User: What surface of the target does this nanobody cover?

Model: A mostly helical patch on a flowering-plant cytochrome P450, with small side chains along one stretch and hydrophobic and charged ones nearby. All structures and binding changes here are computational predictions, not observations.

User: These are the sequences, numbered sequentially along each chain rather than by an antibody scheme.

Target: MIFRGTDTTALLTEWVMAELVLNPEAQRRLQTELDSAAATIGTCALADSYVARLPYLQAVVKETLRLHPPGPLLSWARLSTSDVHLSNGMVVPAHTTAMVNMWAITHDPTVWSDPLVFKPDRFLEADVDVRGGDLRLAPFGAGRRVCPGKNLGLVTVARWVAELAYRFEWVAEPEHPVDLSEVLKLSCEMKHPLRAKAVPRN

Starting nanobody: QVQLVESGGGLVQAGGSLRLSCAASGSNISLYVMGWYRQAPGKQRELVAAIFFLGDTEYADSVKGRFTLSRDNAKNTVYLQMNSLKPEDTAVYYCNVYDGRQYWGQGTQVTVSS

I'm tempted to drop L31P+E58D from the panel. In the binder, CDR1 Leu31 grazes target Arg29, and CDR2 Glu58 forms a salt bridge with target Arg53. Would I miss a better predicted binder?

Model: Yes, keep it; it is predicted to bind better and becomes the running best. Pro31 has no steady contact, while Asp58 keeps the salt bridge and adds a hydrogen bond to target Tyr50. The shorter acid may suit both partners, though neither mutation is tested alone.

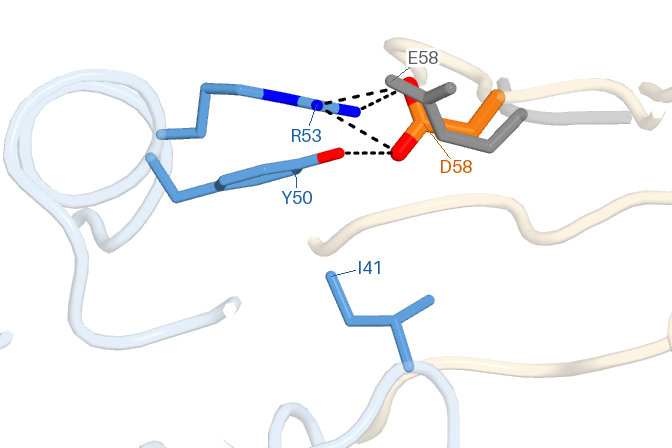
E58D near target Ile41, Tyr50 and Arg53, with the old side chain gray, the new one orange and target residues blue. Dashes in these pictures mark polar contacts in a single prediction; the text goes by what most predictions agree on, which may be fewer bonds.

User: Identify the impact of D58V+Y98N. Besides those Asp58 contacts, it alters CDR3 Tyr98, which lies against target Asp35 and Ala39 and makes a backbone hydrogen bond to Ser36.

Model: Predicted binding strength falls sharply, and no reliable pose emerges. Valine cannot form a salt bridge and asparagine lacks the ring, so either loss could be responsible.

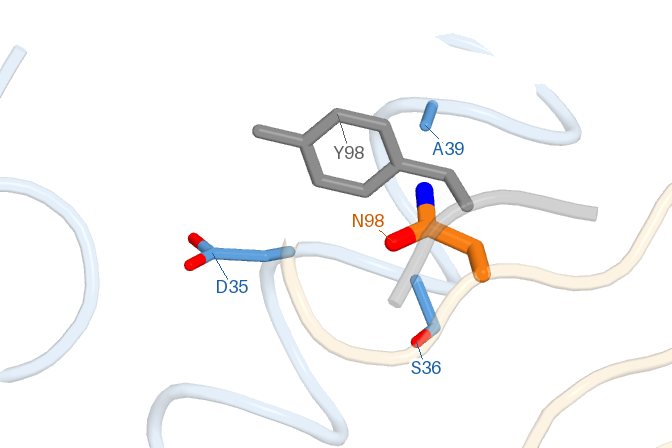
Y98N beside target Asp35, Ser36 and Ala39.

User: Is Y98H alone, replacing that same tyrosine, predicted to bind less well than the running best?

Model: Yes, weaker binding is predicted. His98 keeps the hydrogen bond and touches target Asp35, Ser36 and Ala39, so the contacts don't explain the decline.

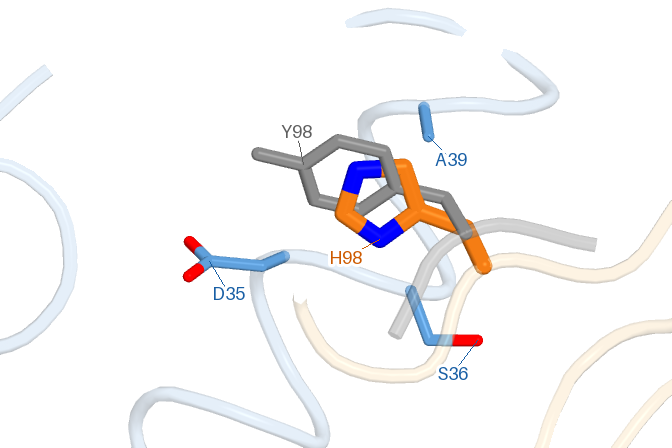
Y98H beside target Asp35, Ser36 and Ala39.

User: Say what N96T+Y98R does to the interaction. Binder Asn96 only brushes target Thr40, and Tyr98 still rests on target Asp35 and Ala39.

Model: It loosens the predicted interaction greatly, leaving the binder's placement uncertain. A flexible arginine may substitute poorly for a flat ring, but Thr96 could also contribute.

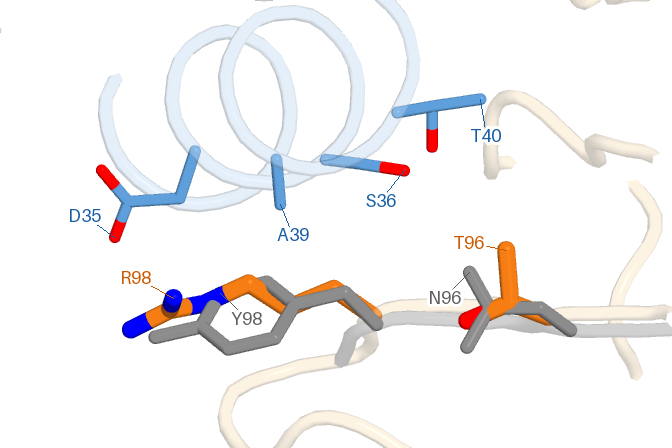
Y98R and N96T with target Asp35, Ser36, Ala39 and Thr40.

User: CDR2 Phe53 contacts target Glu33, Leu54 and Pro55. Which better describes F53P as modelled: a stronger binder than the running best, or a weaker one?

Model: A stronger one, by prediction, and it is carried forward. Pro53 touches only target Pro55, but binder Leu47 now reaches target Thr40 and Ile41, and binder Asp58 settles against target Tyr50. A compact, rigid residue may let the neighbouring surface seat more closely.

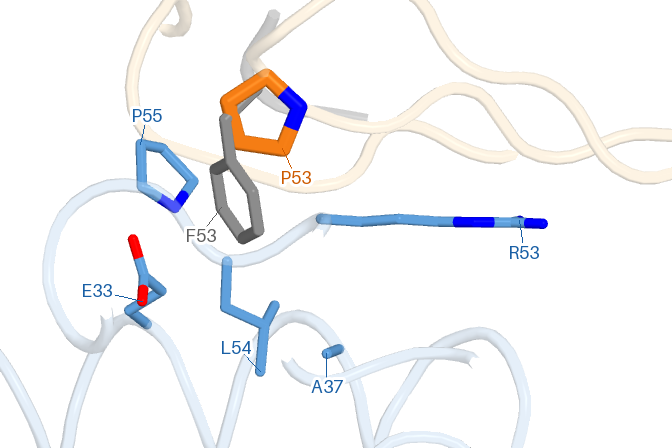
F53P among target Glu33, Ala37, Arg53, Leu54 and Pro55.

User: Binder Phe52 now nestles among target Ile41, Tyr50, Arg53 and Leu54. Would F52L leave the predicted binding any different?

Model: Yes, it is expected to bind more weakly. Leu52 retains only target Arg53, and binder Leu47 loses target Ile41. Leucine is hydrophobic too, but probably too small to span this site.

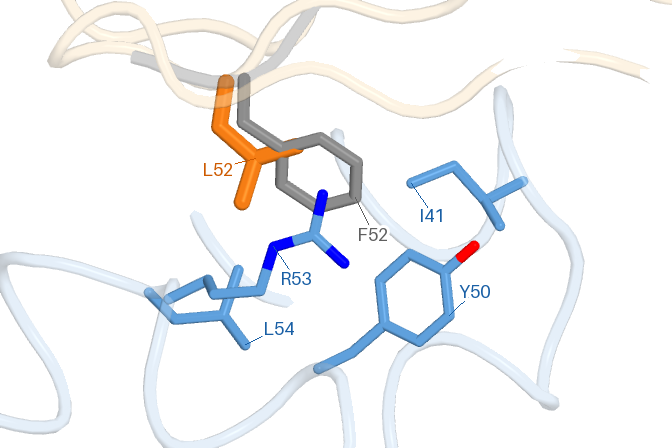
F52L among target Ile41, Tyr50, Arg53 and Leu54.

User: Would skipping P53F+D56S mean missing a better predicted binder? Binder Pro53 sits on target Pro55, and binder Asp56 lies against target Arg53 in a salt bridge.

Model: No, drop it; predicted binding declines steeply, with no dependable pose. It undoes the helpful proline and removes a charge partner for target Arg53, and both may matter.

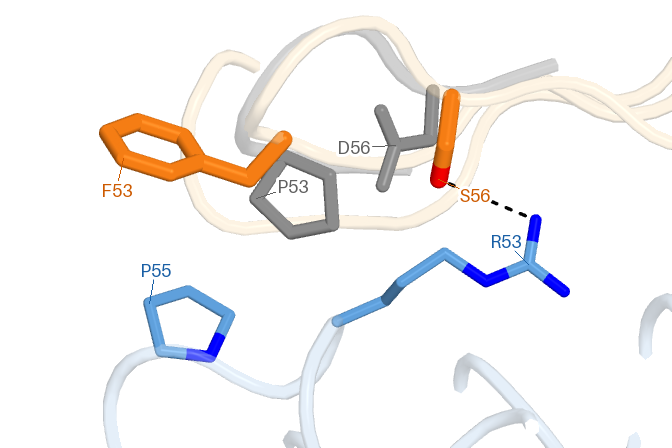
D56S and P53F near target Arg53 and Pro55.

User: CDR3 Asp99 makes only glancing contact with target Thr32. What impact does D99P have?

Model: Predicted binding strength is essentially unaffected, so the running best stays. Pro99 is just as peripheral. Binder Tyr98 loses its backbone hydrogen bond to target Ser36, suggesting that bond is dispensable.

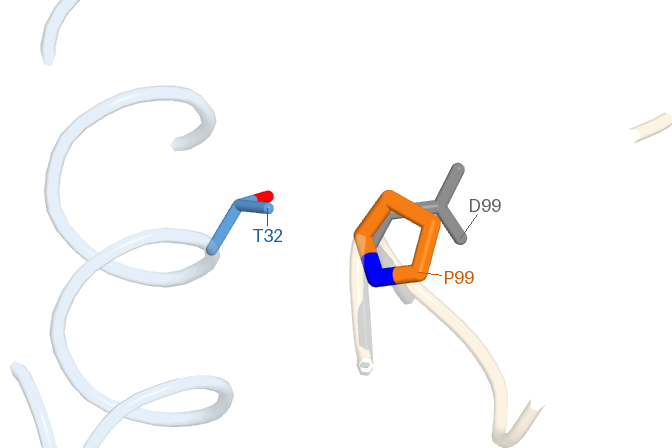
D99P near target Thr32.

User: Is A50R+F52M+L54S expected to bind less well than the running best? In CDR2, Ala50 skims target Thr40 and Ile41, Phe52 fills the site beside them, and Leu54 touches target Pro55.

Model: Yes, far weaker binding is predicted, and no convincing pose is found. Arginine may crowd the site while methionine and serine give up packing, but their effects can't be separated.

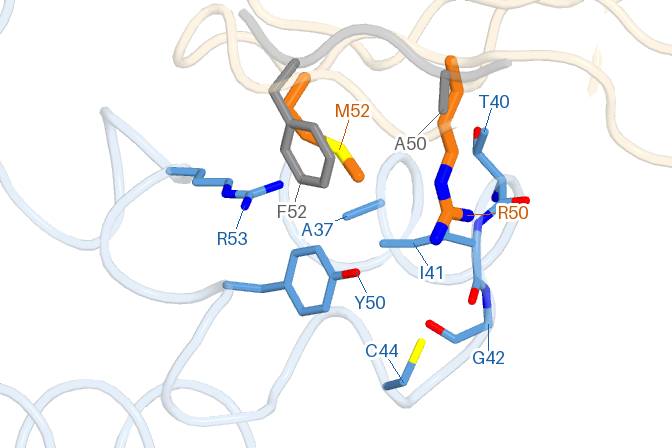
F52M and A50R, overlaid on the earlier design's pose, near target Thr40, Ile41, Tyr50 and Arg53.

User: Say what P53F+D56T+D99A does. These binder residues currently meet target Pro55, Arg53 and, faintly, Thr32, respectively.

Model: It loosens the modelled interaction severely, with no trustworthy placement. As with P53F+D56S, the proline and the acid at 56 go together, which makes them likelier causes than the peripheral Ala99.

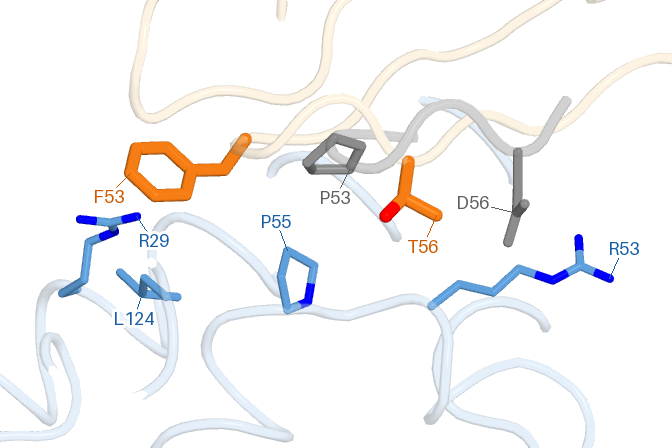
P53F and D56T with target Arg29, Arg53, Pro55 and Leu124.

User: CDR1 Asn28 has no lasting contact with the target. Is N28D predicted to be a stronger binder or a weaker one?

Model: Neither; it is predicted to bind equivalently and is not adopted. Asp28 also stays clear of the target, so its charge presumably finds no partner.

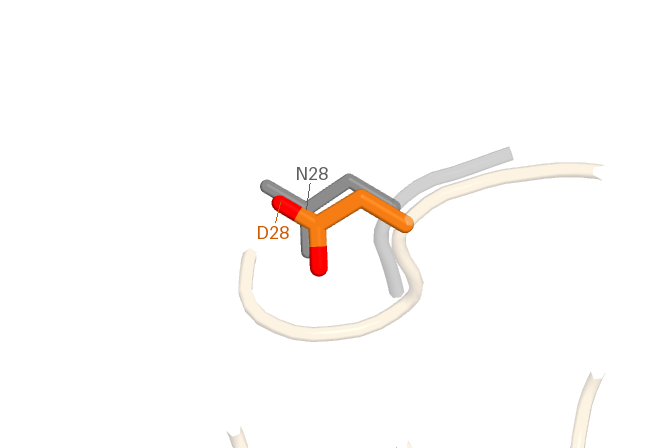
N28D, with no target residue close enough to draw.

User: Would Y32K+Y98H+R101K be expected to bind any differently? Binder Tyr32 leans on target Thr32 and Ser36, binder Tyr98 covers target Asp35, Ser36 and Ala39, and binder Arg101 has no stable contact.

Model: Yes, far more strongly in the prediction, making it the running best. Lys32 keeps the same partners, His98 holds target Asp35 and Ala39, and Lys101 stays unengaged. Binder Pro31 gains target Thr32, binder Val33 adds a backbone hydrogen bond to target Thr40, and binder Ala50 meets target Ile41. Binder Leu47 and Asp56 lose some packing.

CDR1 may sit closer with a slimmer residue at 32. Still, no single mutation earns the credit, and since Y98H alone is unfavorable, its effect may depend on its companions.

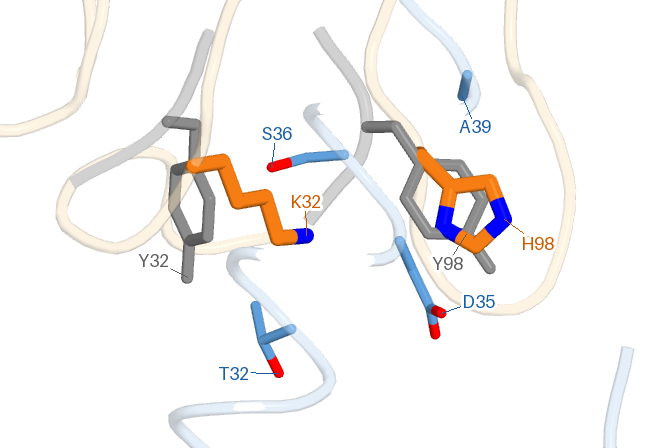
Y98H and Y32K with target Thr32, Asp35, Ser36 and Ala39.

User: I'm inclined to leave out M34F, since binder Met34 hardly reaches target Thr40. Would I miss a better predicted binder?

Model: No, drop it; predicted binding declines. Phe34 has the same marginal contact, so the interface offers no explanation. This side chain usually points into a nanobody's core, where a ring might disturb CDR1's support.

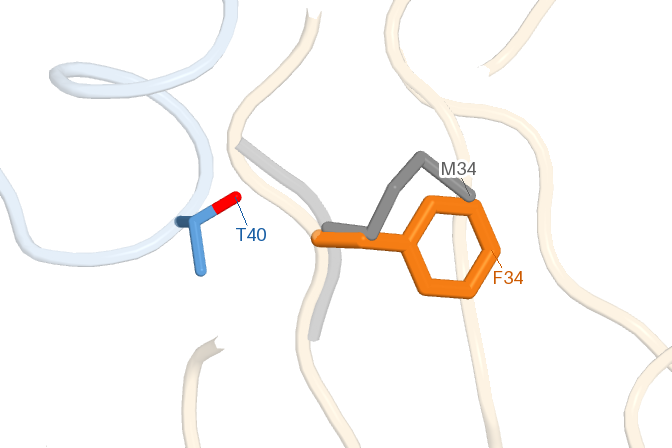
M34F near target Thr40.

User: Next door, binder Gly35 also just grazes target Thr40. Identify the impact of G35Q.

Model: Computed binding strength decreases drastically, and the pose becomes uncertain. There is probably no room for a long side chain against the target's helix.

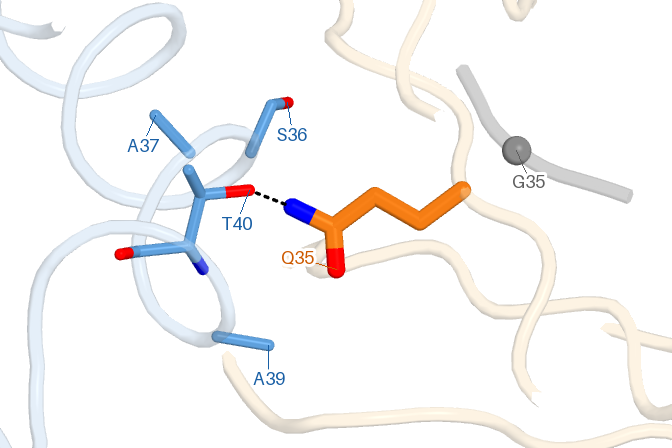
G35Q facing target Ser36, Ala37, Ala39 and Thr40.

User: Is weaker binding predicted for P31L+K32Y+L54Y? Binder Pro31 touches target Thr32, Lys32 touches target Thr32 and Ser36, and binder Leu54 touches target Pro55.

Model: Yes, much weaker binding is expected. Binder Tyr32 and Tyr54 keep their predecessors' partners, but Leu31 only brushes target Arg29. Binder Val33 loses its packing on target Ser36 and its bond to Thr40, and binder Ala50 loses target Ile41, although His98 regains target Ser36. This reverses several earlier gains, consistent with Pro31 and Lys32 helping CDR1 seat, though Tyr54 may share the blame.

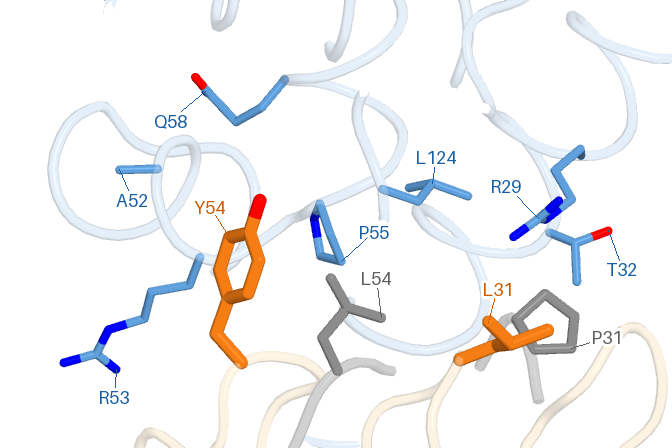
L54Y and P31L near target Arg29, Thr32, Arg53 and Pro55.

User: Say what P53F+H98N+Q102S does. Binder Pro53 rests on target Pro55, His98 on target Asp35 and Ala39, and CDR3 Gln102 against target Ala39, hydrogen bonding to its backbone.

Model: It loosens the predicted interaction markedly, and no credible pose remains. Restored bulk at 53, a missing ring at 98 and shorter reach at 102 could each contribute.

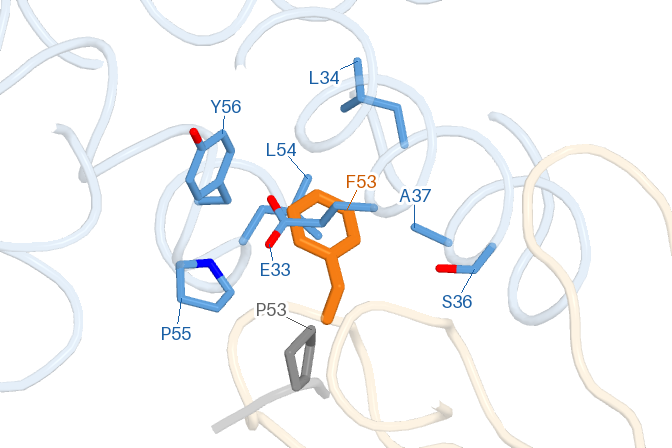
P53F, overlaid on the earlier design's pose, near target Glu33, Ala37, Leu54 and Pro55.

User: Which design is best overall?

Model: The one carrying L31P+Y32K+F53P+E58D+Y98H+R101K, predicted to bind far better than the start, with a confidently modelled interface.

Final nanobody: QVQLVESGGGLVQAGGSLRLSCAASGSNISPKVMGWYRQAPGKQRELVAAIFPLGDTDYADSVKGRFTLSRDNAKNTVYLQMNSLKPEDTAVYYCNVHDGKQYWGQGTQVTVSS

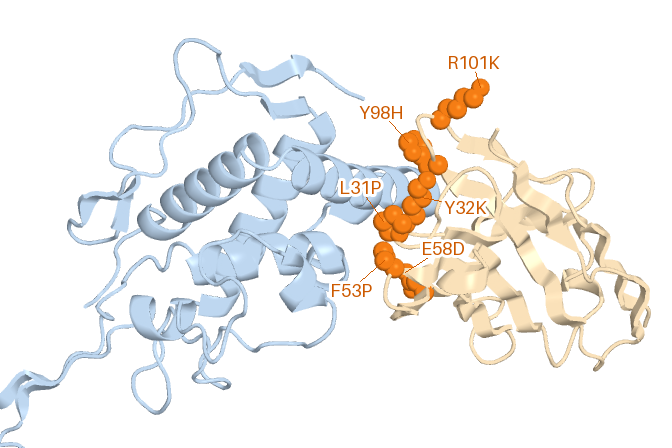
The final complex, with the target pale blue, the binder pale orange and side chains that differ from the start as orange spheres.

User: What does this target want from a binder?

Model: The predictions favor a close fit along the target helix from Thr32 to Ile41. The binder supplies Pro31 and Lys32, supported only in combination, and Val33, whose backbone bonds to target Ser36 and Thr40. Framework Tyr37 and Leu47 also meet target Thr40, while binder His98 and Gln102 cover target Ala39.

In CDR2, they favor aromatic Phe52 among target Ile41, Tyr50, Arg53 and Leu54, compact Pro53 and hydrophobic Leu54 against target Pro55, and aspartates at 56 and 58 paired with target Arg53.

They disfavor glutamine at binder position 35, phenylalanine at 34 or 53, and leucine at 52. Variants that remove either aspartate, put arginine at 50 or lose the ring at 98 also fare badly, though always alongside other mutations. The substitutions at peripheral positions 28 and 99 offer no predicted gain.